Scientist: How does a helical protein grip exposed strand edges and loops, where backbone groups need hydrogen bonds and greasy side chains sit among charged ones? That is the problem on this cupin domain-containing protein from Arenibacter.

The target sequence: MSQMTKAYIAQPGTSELRWTGETSTYFLATGGLTGETICVVEEQAIRGESIPLHKHDDMECFYILEGEVMFYFGVEPGTEARAGAFVHIPGNTIHGFRIESEIARYLILTTPRHGEFYRAISLPATRATIGDEIIAQACQKYEVELVGPLPN

The starting 94-residue minibinder: MDKYLNKYYELAQEKYDESEEKTIDTQTDALQAALEEFVENVNVEEITADEAQGVVTNLYAIKEDLADYADEEFEEVFESALEFFEELIEEKRQ

A model of the two together, with the target as the first chain:
Amino acid sequence: MSQMTKAYIAQPGTSELRWTGETSTYFLATGGLTGETICVVEEQAIRGESIPLHKHDDMECFYILEGEVMFYFGVEPGTEARAGAFVHIPGNTIHGFRIESEIARYLILTTPRHGEFYRAISLPATRATIGDEIIAQACQKYEVELVGPLPN
Amino acid sequence: MDKYLNKYYELAQEKYDESEEKTIDTQTDALQAALEEFVENVNVEEITADEAQGVVTNLYAIKEDLADYADEEFEEVFESALEFFEELIEEKRQ
Repeated sequence: MSQMTKAYIAQPGTSELRWTGETSTYFLATGGLTGETICVVEEQAIRGESIPLHKHDDMECFYILEGEVMFYFGVEPGTEARAGAFVHIPGNTIHGFRIESEIARYLILTTPRHGEFYRAISLPATRATIGDEIIAQACQKYEVELVGPLPN
Repeated sequence: MDKYLNKYYELAQEKYDESEEKTIDTQTDALQAALEEFVENVNVEEITADEAQGVVTNLYAIKEDLADYADEEFEEVFESALEFFEELIEEKRQ
């Protein structure tokens, strides 16, 4: 019988906190914490932050807690997700997003592997710039393909 | 709420920004120096067990991230801070 995780409650502020630029990411659940079943992060980002079009085998779901986020699937015009919206992105779907509200908060539910990608492109403690080489290495290691800039 | 963790990180950011070089070694030094200042100034009466837990969780994560760059002094500072906050958590949860 493998060493299984225990049930837990992550009270606000008790989880690991990292930064990717000005976006904060709380790792509420990781592969290690969930027996390699799921990763759940809570992010807070500000207007103008964006993720270019990319794809990966790992599925992602977003649940918007606060604010407005514009999602892009391929080169189609974006679709806005407001607080309360749920977004499902199947594996190998080209996608990206841009923060439209002054502040947005959202959950991301994904695979343990993609959770490790989020860790690899973020920093604890300081908002130092991660160089393009480190980002490229993380993309290669975790099989994330950068596709291009967001439409429009 | 992560008020106290943010205080530590703001101190670390200030010290890192003041460094002439922006390297892993200077980040490591900044995090060490900030932790010493943070522990000296934390209001133990005000901080909650959950807030202290957030600090502990992230100090372990930092130790793991910086294991290859840590020297003896870094380890002593982090271990001391961890003991301090872990004892504080235990006291507050009684």

Colleague: Nothing here is measured; every structure and outcome comes from a predictive model. Each step is compared with the baseline, the best design so far.

Scientist: Take A12R with A61V. Binder A12, in helix 1, has no lasting contact, while A61, in helix 3, rests against target E16. Would this variant outcompete the starting design?

Colleague: No, it is predicted to lose badly, with no reliable placement on the target. Either larger side chain might crowd the interface, but their effects cannot be separated.

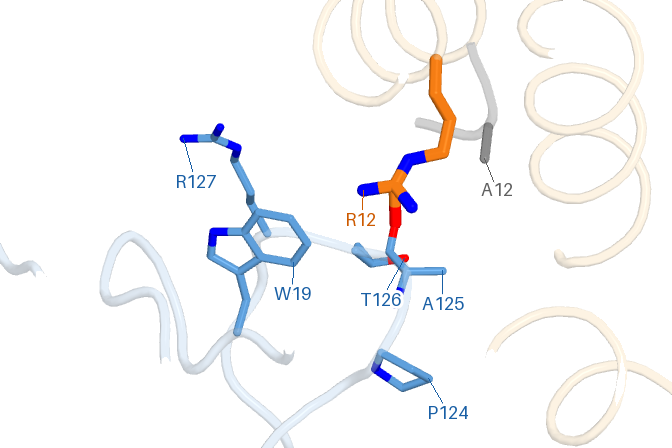
A12R near target W19 and P124 to R127, with the old side chain gray, the new one orange and target residues blue. Throughout, dashed lines are the polar contacts of just the one model drawn; a bond that most other predictions lack is treated as absent in the text.

Scientist: Binder N58, in helix 3, hydrogen-bonds to the backbone of target S15 and L17 and touches E16. Is N58Y a stronger binder or a weaker one?

Colleague: Much weaker in the prediction, which finds no convincing complex. Asparagine's amide can both donate and accept hydrogen bonds along a strand edge, and a bulky tyrosine probably cannot reproduce that fit.

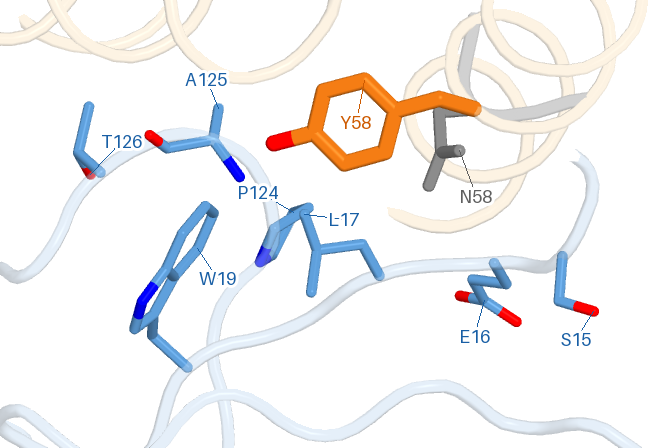
N58Y laid onto the earlier pose, beside target S15, E16 and L17.

Scientist: Binder Q13 hydrogen-bonds to the backbone of target R127, while binder D65 forms a salt bridge with target R18 and touches P124. Does Q13E with D65L strengthen binding?

Colleague: No, predicted binding gets far weaker, and the docking becomes uncertain. Glutamate lacks glutamine's hydrogen-bond donor, and leucine cannot form a salt bridge. Either loss could matter.

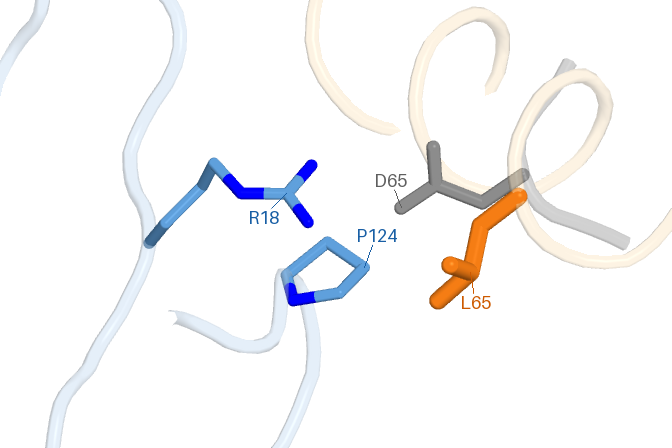
D65L beside target R18 and P124.

Scientist: Next are D2N, S19L and L66M. Binder D2, in the opening loop, touches target G13 and hydrogen-bonds to Y26; the other two make no regular contact. What is the impact on binding?

Colleague: Positive, the model suggests, so all three enter the baseline. N2 hydrogen-bonds to the target's G13 backbone instead, L19 and M66 stay off the target, and binder L31 slips from target A125. A neutral amide may suit that backbone better, though no mutation is tested alone.

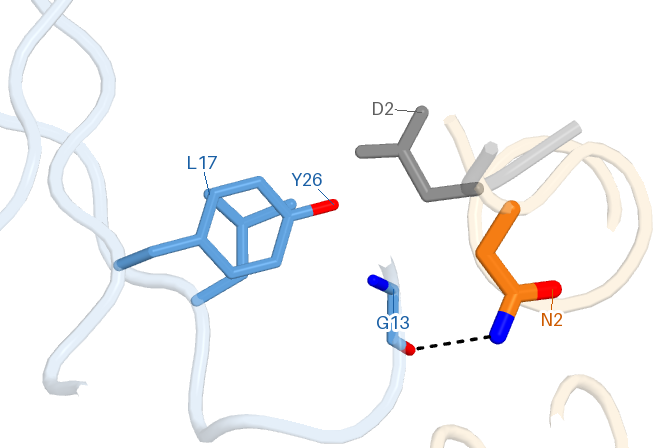
D2N near target G13, L17 and Y26.

Scientist: Now K7A with L31H. Binder K7 has no persistent partner, and L31, in helix 2, only grazes target A125. Is binding increased, decreased or unchanged?

Colleague: Increased, as modelled, and both carry forward. A7 makes no contact and H31 just brushes target P124. Binder Y9 loses target A125, and binder Q13 and Q27 lose hydrogen bonds to R127 and T126, so the contacts do not explain the gain.

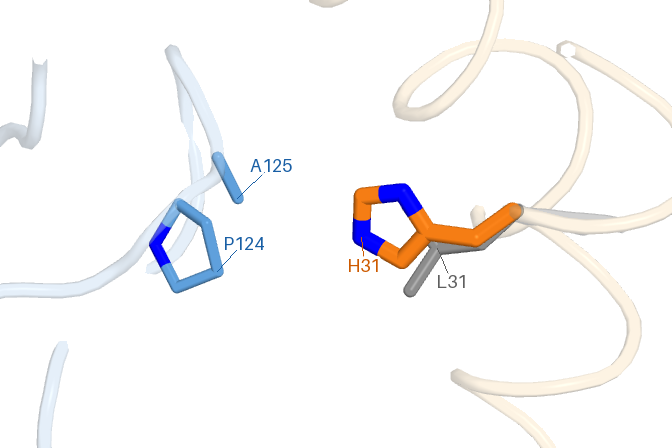
L31H beside target P124 and A125.

Scientist: Binder G54, in helix 3, skims target G13 and T14. Would G54N outcompete the baseline?

Colleague: No, it is expected to lose heavily, and no dependable binding position emerges. The helix probably passes too close to the target loop to accommodate the added side chain.

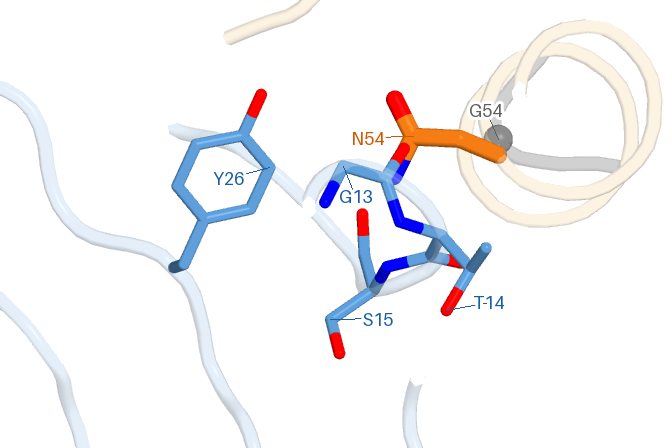
G54N laid onto the earlier pose, near target G13, T14, S15 and Y26.

Scientist: Binder L5, in helix 1, lies against target L17. Does L5M make a stronger binder or a weaker one?

Colleague: A far weaker one, by prediction. M5 hardly reaches L17, and binder M1 loses target P12 and G13. Both side chains are hydrophobic, but branched leucine seems to fill this spot better and may steady the chain's beginning.

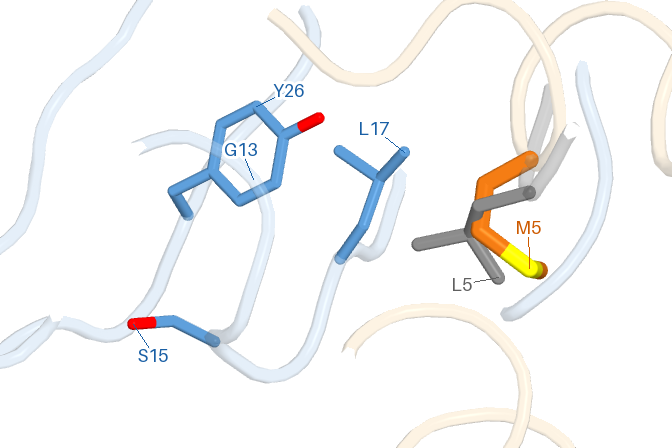
L5M near target G13, S15, L17 and Y26.

Scientist: Binder I89 sits in helix 4, away from the target. Does I89V strengthen binding?

Colleague: No, computed binding stays about the same, and the baseline keeps isoleucine. Valine makes no contact either, and the fold apparently tolerates the trim.

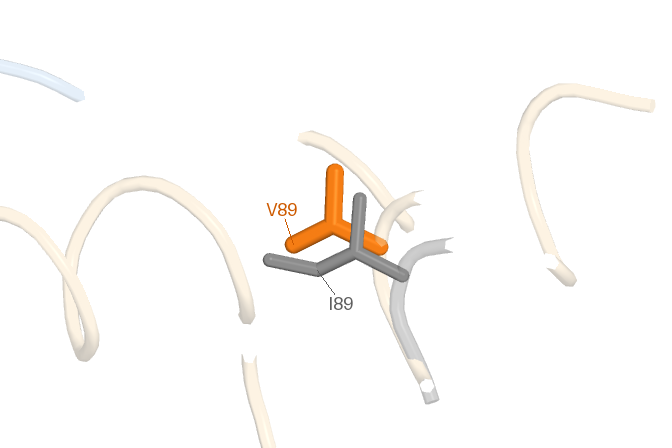
I89V, with no target residue close enough to draw.

Scientist: Binder F84, also in helix 4, has no target partner. How would you describe the impact of F84L?

Colleague: Negligible in the model, so phenylalanine stays. Leucine is also remote from the target and presumably preserves enough hydrophobic character.

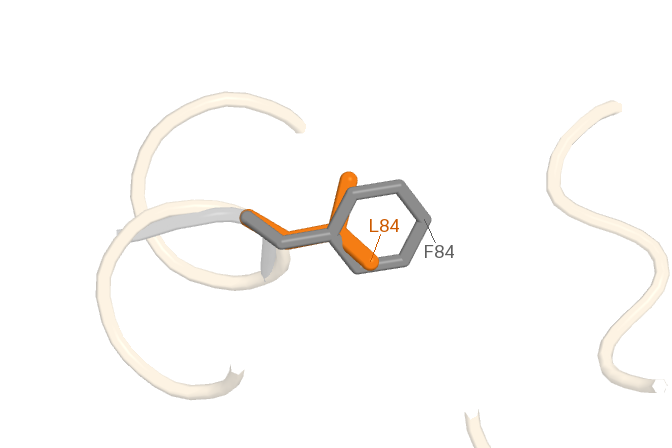
F84L, with no target residue near enough to show.

Scientist: Binder Q27, in helix 2, now only brushes target P124 and A125. How would you classify the effect of Q27R?

Colleague: Predicted binding is increased, making this the baseline. R27 settles against A125 without forming a salt bridge, so its longer reach may be part of the benefit.

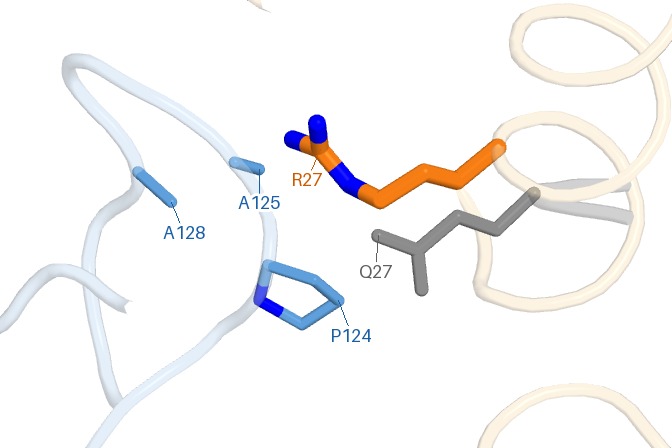
Q27R near target P124, A125 and A128.

Scientist: Back to binder A61, resting on target E16. Would A61D outcompete the baseline?

Colleague: No, the prediction has it far behind. D61 gains a salt bridge with target R18 but puts negative charge beside E16. Binder Y9 also loses target W19, and binder Q13 and D17 lose R127. Repulsion or crowding probably outweighs the new bridge; crowding would also fit the earlier variant containing valine here.

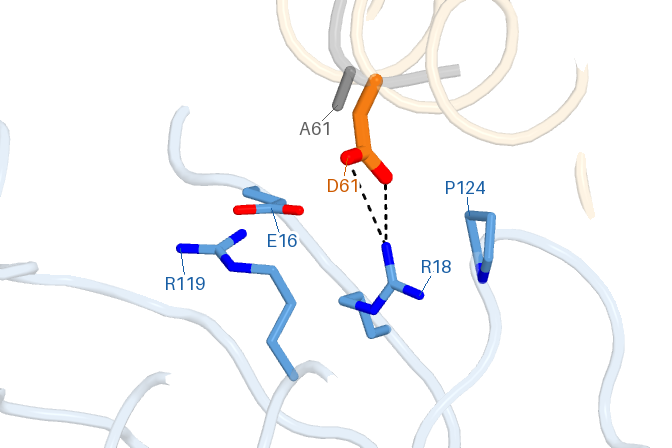
A61D among target E16, R18, R119 and P124.

Scientist: Binder N6, in helix 1, lightly touches target L17 and W19. Is N6W stronger or weaker?

Colleague: Neither; it is predicted to bind equivalently and is not kept. Tryptophan nestles against target L17, W19 and S24 and hydrogen-bonds to Y26. Why that brings no gain is unclear.

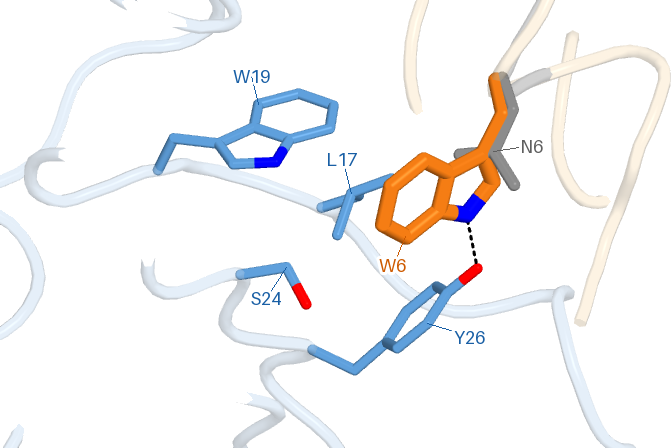
N6W among target L17, W19, S24 and Y26.

Scientist: Binder Q53 leans on target T14, and G54 skims G13 and T14. Does Q53E with G54K strengthen binding?

Colleague: No, modelled binding weakens sharply, with no trustworthy arrangement of the pair. Lysine probably meets the same shortage of room as asparagine, although the glutamate could contribute.

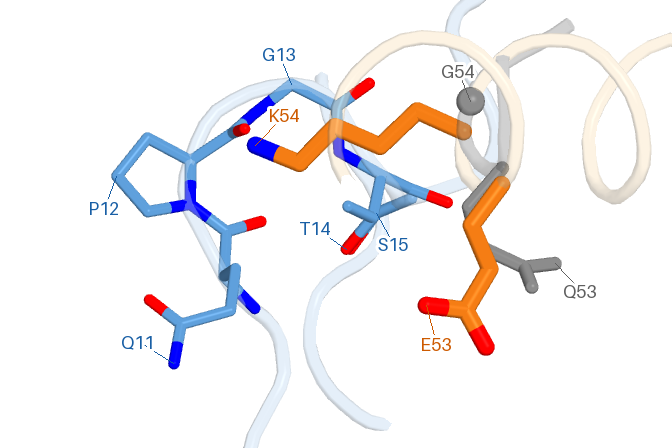
Q53E and G54K laid onto the earlier pose, beside target Q11 to S15.

Scientist: Consider E10G, D50L and N58K. Binder E10 forms a salt bridge with target R127, D50 touches target Q11 and T14, and N58 holds the strand backbone. What is their impact?

Colleague: Strongly negative, the model indicates, and it cannot place the binder with confidence. Glycine removes the bridge and may loosen helix 1, leucine replaces a polar side chain, and lysine, like tyrosine, lacks the amide. Any of these could be responsible.

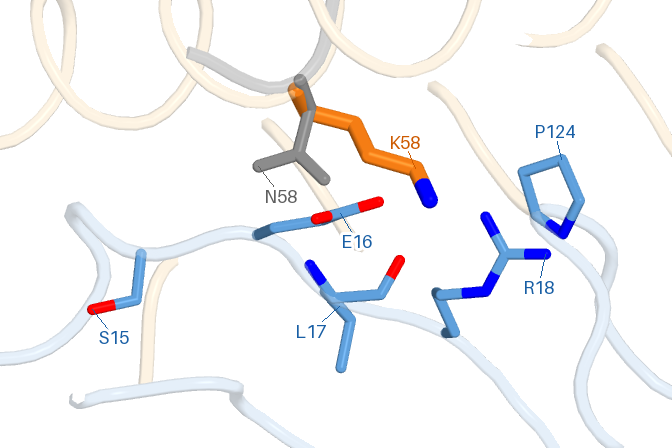
N58K laid onto the earlier pose, near target S15 to R18 and P124.

Scientist: Binder R27 rests on target A125. With R27M, is binding increased, decreased or unchanged?

Colleague: Decreased, as computed, so arginine stays. M27 merely grazes target A128, though binder Q13 gains hydrogen bonds to the backbone of target T126 and R127. Since arginine beats both glutamine and methionine, its extra length or its charge probably matters.

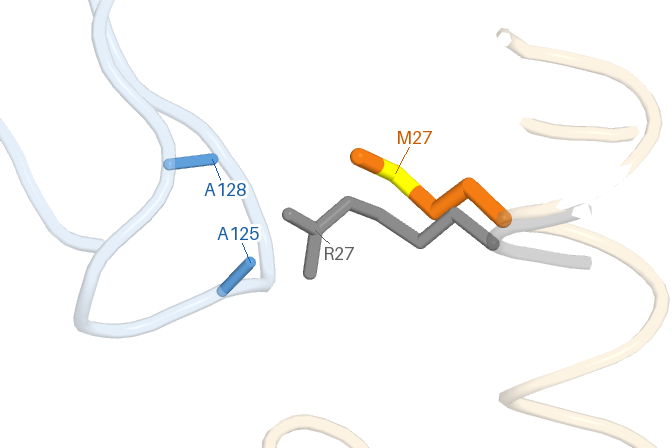
R27M near target A125 and A128.

Scientist: Binder Y9, in helix 1, hydrogen-bonds to the target's L17 backbone and contacts L17, W19 and P124. Would Y9M outcompete the baseline?

Colleague: Yes, the model predicts it would, and it is kept. M9 fits against L17, P124 and A125, and its backbone hydrogen-bonds to that of target T126. Binder Q13 shifts from target R127 to A125 and A128, and binder R27 from A125 to L123. The slimmer, flexible side chain may let the target loop sit closer.

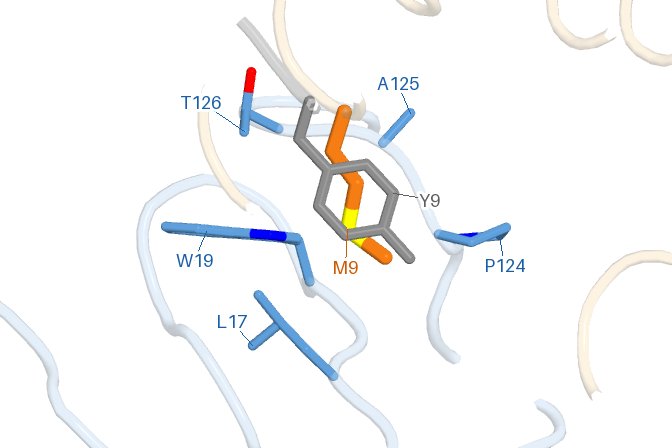
Y9M among target L17, W19 and P124 to T126.

Scientist: Which design comes out best overall?

Colleague: That one, carrying D2N, K7A, Y9M, S19L, Q27R, L31H and L66M. It is predicted to bind far better than the start, with a confidently modelled interface.

Its sequence: MNKYLNAYMELAQEKYDELEEKTIDTRTDAHQAALEEFVENVNVEEITADEAQGVVTNLYAIKEDMADYADEEFEEVFESALEFFEELIEEKRQ

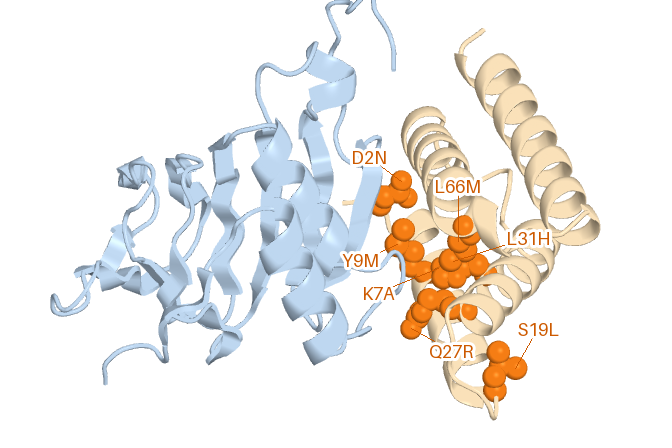
The final complex, with the target pale blue, the binder pale orange and side chains that differ from the start as orange spheres.

Scientist: So what does this target want from a binder?

Colleague: Along the target's T14 to R18 stretch, the predictions favor a close-fitting helix 3: glycine at binder 54, asparagine at 58 to bond with the backbone, and alanine at 61 beside E16. Around target L17 and the L123 to A128 loop, they favor leucine at binder 5, methionine at 9 and arginine at 27. Binder E10 and D65 pair with target R127 and R18, while N2 and H31 bond to the G13 and P124 backbone, though none of these is tested alone. The predictions argue against bulk at 54 or 58, negative charge at 61, and assuming that an added contact means tighter binding.